# Fitting a nanobody to a GNAT acetyltransferase domain

This site poses a mixed chemical problem: charged side chains, a glycine-rich loop with exposed backbone, and nonpolar patches lie close together. A binder has to repay the cost of stripping water from the polar groups while fitting the greasy ones.

The target is a GNAT acetyltransferase domain-containing protein from Atopomonas hussainii: MSSDYQLRCLDEQRWPLLNKFYKTHHTKLRANKHSQAWVLMANEHWLAVLNLAPCSAGAFLGGVFVPPTLRGKGFSRELISRVQTQAEQPLWLFCAPELSALYQRCGFLPCQDLPADLQERLTRYQQHKSLIAMHWQK

The starting nanobody is: QVQLQESGGGLVQAGGSLRLSCAASGSTFSINPGGWYRQAPGKQRELVAVILDDDIKYADSVKGRFTISRDNAKNTVYLQMDSLRPEDTAVYYCNALSDPGLERRYWGQGTQVTVSS

All structures and binding outcomes here are predictions, with no affinity measurements behind them. Numbering is sequential along each chain, not by an antibody scheme. Each candidate changes the reference, meaning the best design so far.

## 1. P33M

Q: What does P33M do in CDR1?

A: It ranks lower than the starting design, which remains the reference. Methionine rests against target L99, as proline does. Elsewhere, binder S30 and D53 lose their bonds to target R71, although D53 gains backbone partners. The longer side chain may disturb its neighbours without adding useful packing.

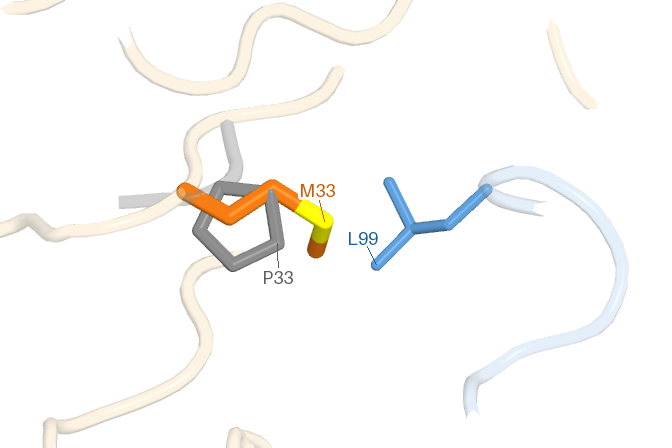
P33M beside target L99, with the old side chain gray, the new one orange and target residues blue. Only one of the repeated predictions is pictured each time, with dashes for its possible hydrogen bonds; the description keeps to bonds found in a majority of the models.

## 2. I31W and R105L

Q: How does I31W in CDR1 fare with R105L in CDR3?

A: Predicted binding is greatly reduced, and no reliable pose emerges. In the reference, binder I31 grazes target R71, and binder R105 forms a salt bridge with target E98. Leucine cannot replace that charge pairing and tryptophan may crowd the loop, but their effects cannot be separated.

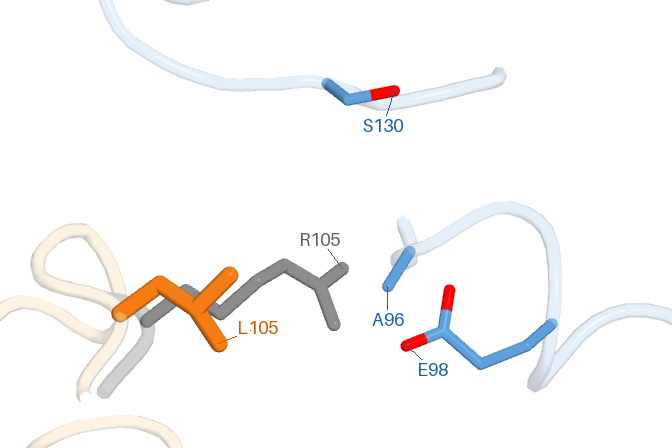
R105L laid onto the earlier pose, near target A96, E98 and S130.

## 3. L52N and L102W

Q: What follows from L52N in CDR2 plus L102W in CDR3?

A: The pair ranks far lower and cannot be placed with confidence. Binder L52 normally lies against target L99, L102 and Y103, a nonpolar patch that probably suits asparagine poorly. Binder L102 hydrogen-bonds through its backbone to target K129, which a bulky ring could disrupt. Either change could be responsible.

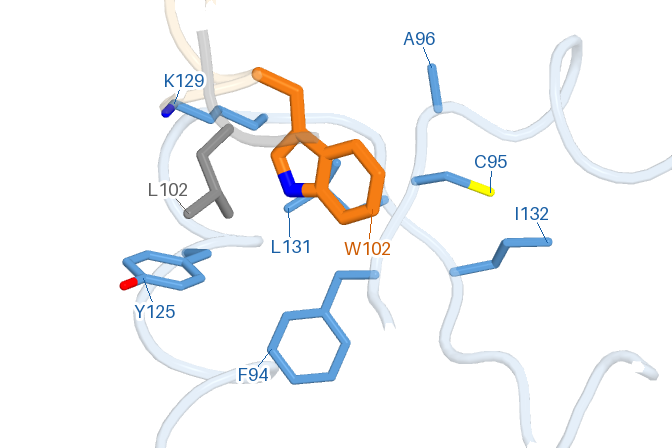
L102W laid onto the earlier pose, among target F94, C95, A96, Y125, K129, L131 and I132.

## 4. P33T

Q: What happens with P33T?

A: It is predicted to stabilize the complex and becomes the reference. Threonine keeps the contact with target L99. Target R71 loses its bonds to binder S30 and D53 but gains one to the backbone of I31, while D53 picks up the backbone of target G72 and K73. Methionine causes some of the same shifts, so threonine's compact, branched shape may be what matters.

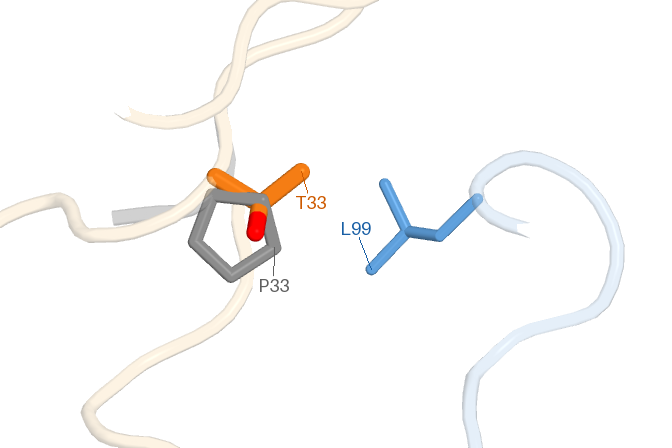
P33T beside target L99.

## 5. S30G and N32F

Q: How do S30G and N32F affect the complex?

A: Together these CDR1 changes are predicted to be deleterious. Binder S30 loses its contact with target P68, N32 gives up its packing against target R71, and both replacements merely brush R71. Binder T28 also leaves target H26, suggesting a less well seated loop.

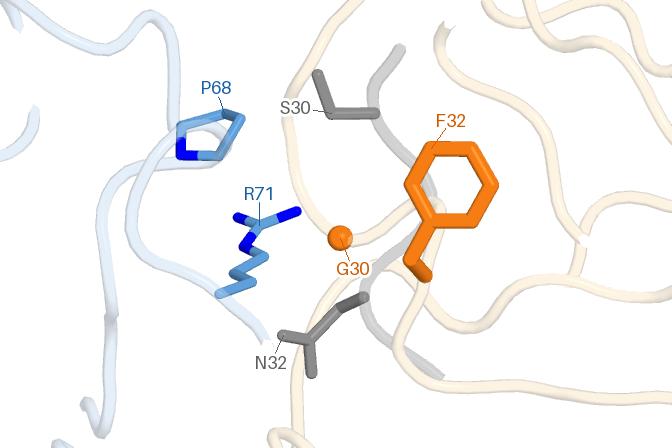
N32F and S30G near target P68 and R71.

## 6. P100D

Q: What is the effect of P100D in CDR3?

A: Predicted binding is essentially unchanged, so the reference stays. Proline contacts target V64, whereas aspartate lies against target K28 without forming a salt bridge. One contact appears to be traded for another of similar worth.

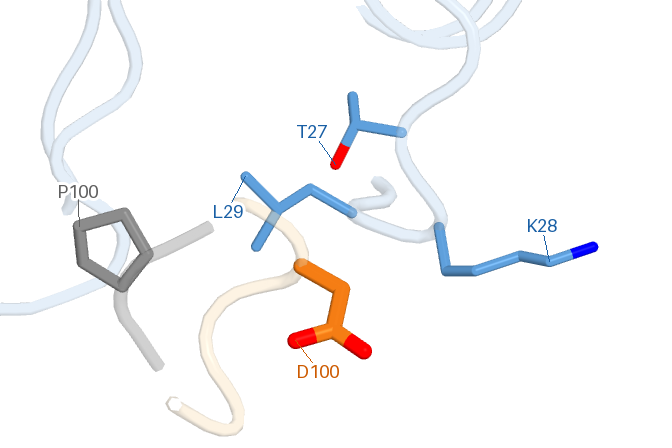
P100D near target T27, K28 and L29, with the old binder laid onto the new pose.

## 7. K57D and P100D

Q: What if K57D in CDR2 accompanies P100D?

A: Predicted binding is improved, and both changes enter the reference. Binder D57 keeps lysine's contact with target A101 and takes over a salt bridge to target R105 from binder D55. D100 only skims target T27, K28 and L29. Since P100D alone is neutral, the likely source of the gain is swapping a positive charge for a negative one beside that arginine.

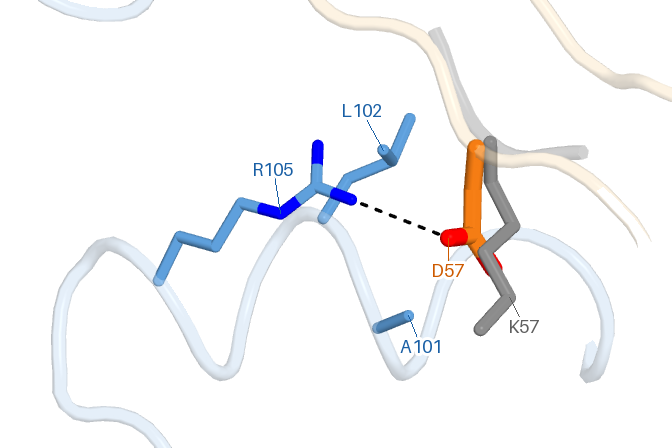
K57D with target A101, L102 and R105.

## 8. F29S

Q: How does F29S in CDR1 compare with the reference?

A: It ranks lower. Phenylalanine has no consistent target contact, while serine hydrogen-bonds to the backbone of target H25 and H26 and, through its own backbone, to target R71. Binder T28 loses target H26. These contacts do not explain the decline; perhaps the ring helps support the loop internally.

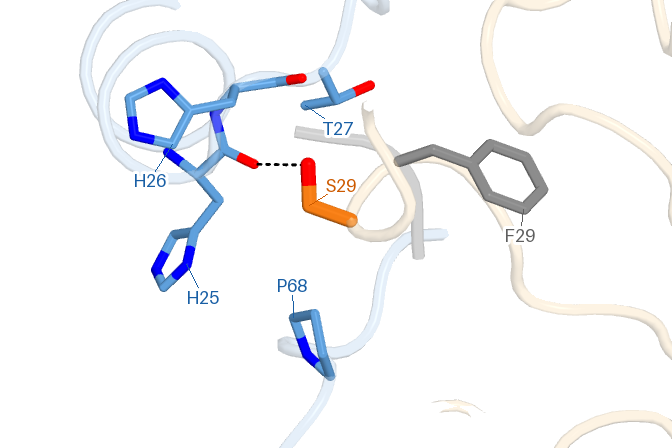
F29S near target H25, H26, T27 and P68, with the old binder laid onto the new pose.

## 9. I56F and E103A

Q: What comes of I56F in CDR2 with E103A in CDR3?

A: The pair is predicted to destabilize the complex. Position 56 keeps its backbone hydrogen bond to target R105, and position 103 stays at the fringe of target K129 and L131. Binder L52 shifts its packing and D57 leaves target A101, but no clear cause stands out.

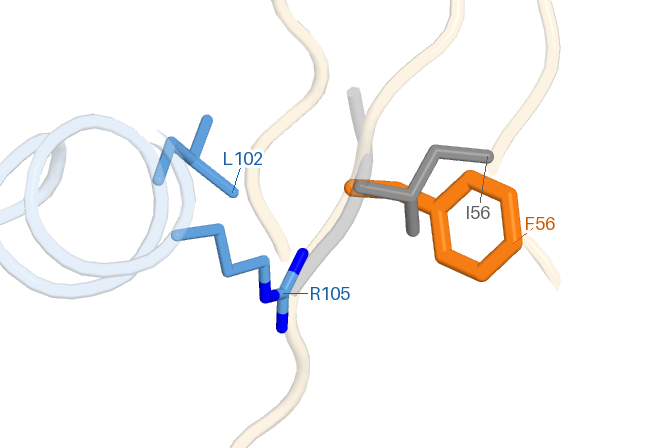
I56F near target L102 and R105.

## 10. T33A and D53G

Q: What do T33A in CDR1 and D53G in CDR2 do together?

A: They are predicted to be strongly deleterious, leaving the pose uncertain. In this reference, binder T33 touches target L99 only lightly. D53, however, hydrogen-bonds to the target backbone from G72 through S76, where a loop enters a helix, and to the S76 side chain. Such helix ends typically welcome a carboxylate, so its removal is the likelier cause, though it is not isolated.

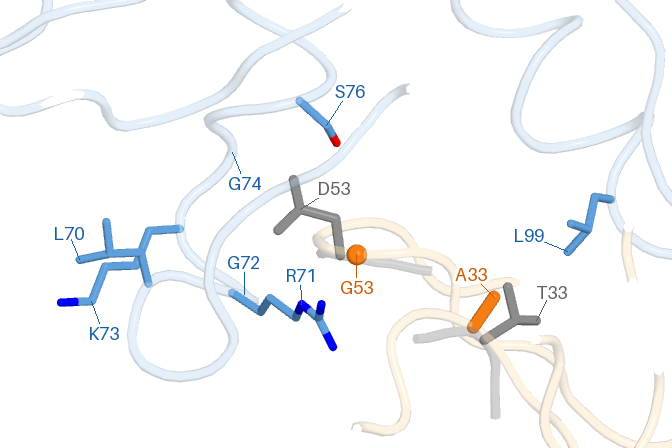
D53G and T33A with target L70, R71, G72, K73, G74, S76 and L99.

## 11. D54G and I56T

Q: How does CDR2 respond to D54G and I56T?

A: The pair is predicted to be neutral and is not kept. Glycine loses most of aspartate's contact with target G72 and G74, while threonine preserves the backbone bond to target R105. Neither original side chain seems essential.

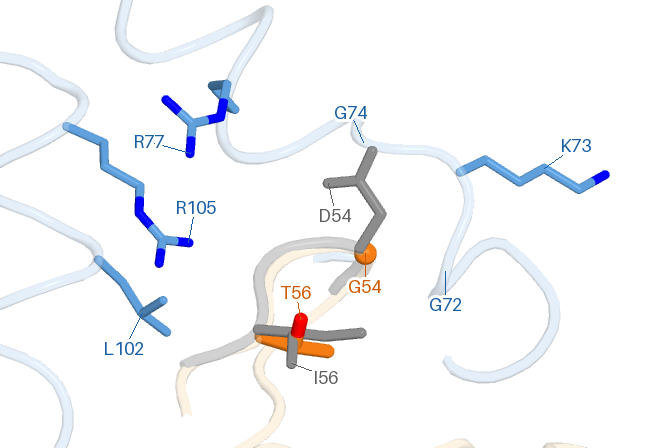
D54G and I56T with target G72, K73, G74, R77, L102 and R105.

## 12. D55I and D99M

Q: Where do D55I in CDR2 and D99M in CDR3 leave the design?

A: It ranks far lower, and the pose shifts. Binder D55 and D99 lose their salt bridges to target R77 and R71, respectively. Isoleucine instead meets target A101, L102 and R105, and methionine reaches target V64, V66 and S76. The new packing apparently cannot compensate for the lost charge pairs.

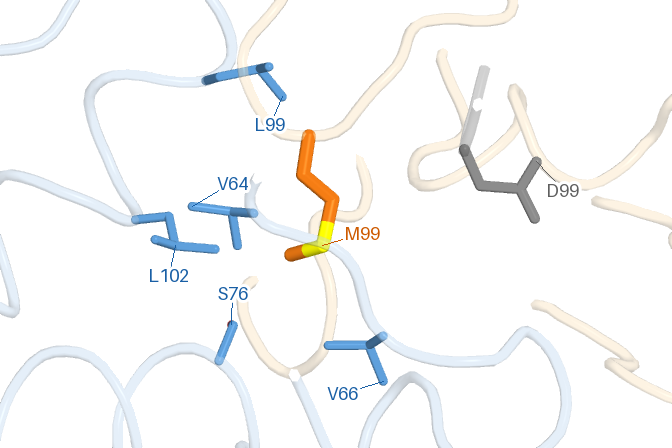
D99M with target V64, V66, S76, L99 and L102, with the old binder laid onto the new pose.

## 13. I31V and D53N

Q: What results from I31V in CDR1 and D53N in CDR2?

A: Predicted binding is sharply reduced. Valine retains the backbone bond to target R71. Asparagine contacts target V66, R71 and G72 but gives up aspartate's network along K73 to S76. As in candidate 10, this points to a need for the charged carboxylate, although a second change again accompanies its loss.

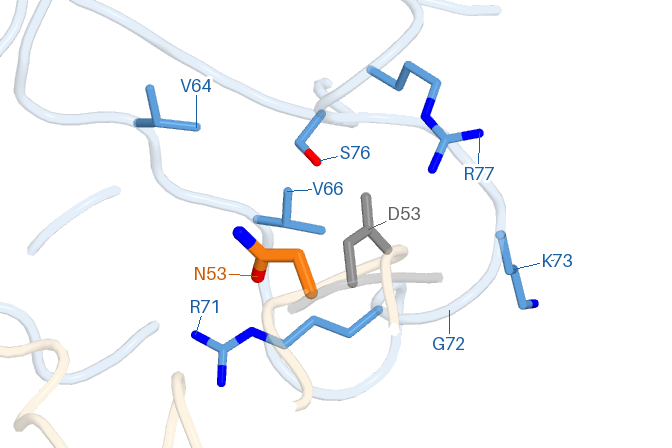
D53N with target V64, V66, R71, G72, K73, S76 and R77.

## 14. F29S and S30D

Q: What if F29S is paired with S30D?

A: The pair ranks higher and becomes the reference. Binder S29 hydrogen-bonds to the backbone of target H25 and still bonds to target R71. Position 30 leaves target P68, and its aspartate hydrogen-bonds to target T27 and the backbone of K28. Because F29S alone ranks lower, S30D makes the difference here, plausibly by fastening CDR1 to this loop. Whether it needs S29 is untested.

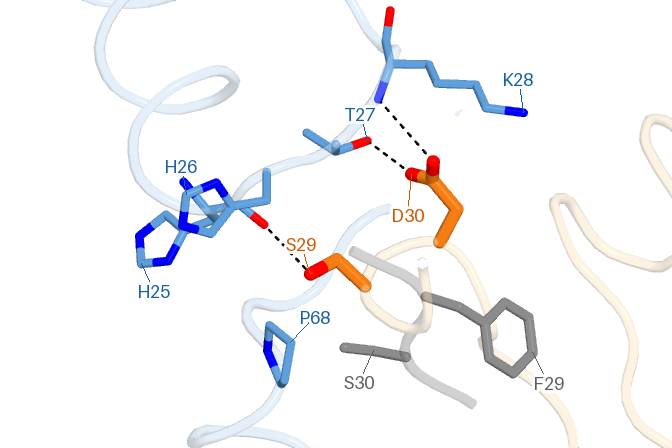
S30D and F29S with target H25, H26, T27, K28 and P68, with the old binder laid onto the new pose.

## 15. D99R

Q: What does the CDR3 charge reversal D99R do?

A: It is predicted to be neutral, and the reference stands. Binder D99 now only grazes target G63, with no salt bridge to R71, and arginine settles against target L29. With little to lose, the position seems indifferent to this reversal.

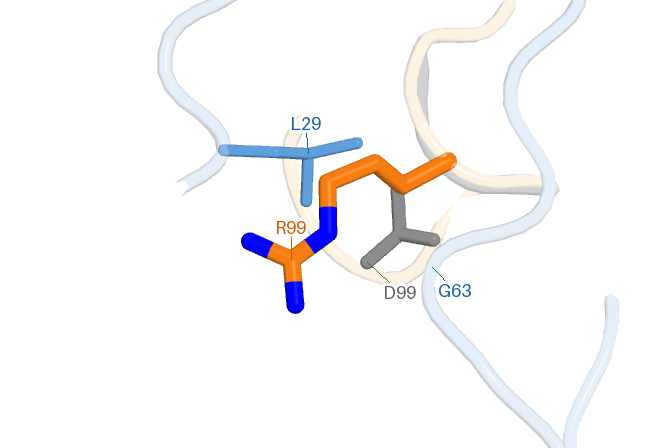
D99R near target L29 and G63.

## What this target wants

The best design is candidate 14, carrying F29S, S30D, P33T, K57D and P100D. It ranks far above the start, with a confidently predicted interface.

Its sequence is: QVQLQESGGGLVQAGGSLRLSCAASGSTSDINTGGWYRQAPGKQRELVAVILDDDIDYADSVKGRFTISRDNAKNTVYLQMDSLRPEDTAVYYCNALSDDGLERRYWGQGTQVTVSS

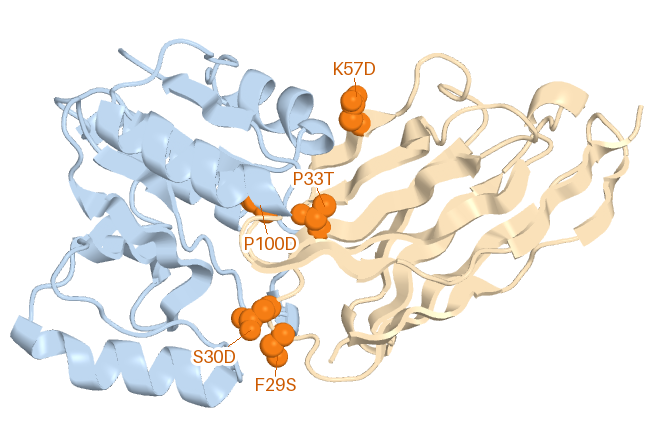
The whole final complex, with the target pale blue, the binder pale orange and side chains that differ from the start as orange spheres.

The predictions favor an acidic CDR2: D53 against the target's G72 to S76 backbone, D55 paired with target R77 and R105, and D57 also paired with target R105. Beside them, nonpolar L52 covers target L102 and Y103.

In CDR1, they favor compact threonine at 33 and the polar S29 and D30 pair facing target H25 to K28. In the modelled CDR3, binder L102 lies against target F94, Y125 and L131, D100 hydrogen-bonds to target A96 and Y103, and E103 pairs with target K28. Binder R105 and framework Y37 hold target E98.

Binder positions 54, 56 and 99 tolerate some substitutions. The predictions argue against methionine at 33 and F29S alone. On the evidence of paired changes, they also discourage removing the charges at binder positions 53, 55 and 105, making 52 polar, or putting large rings at 31, 32, 56 and 102.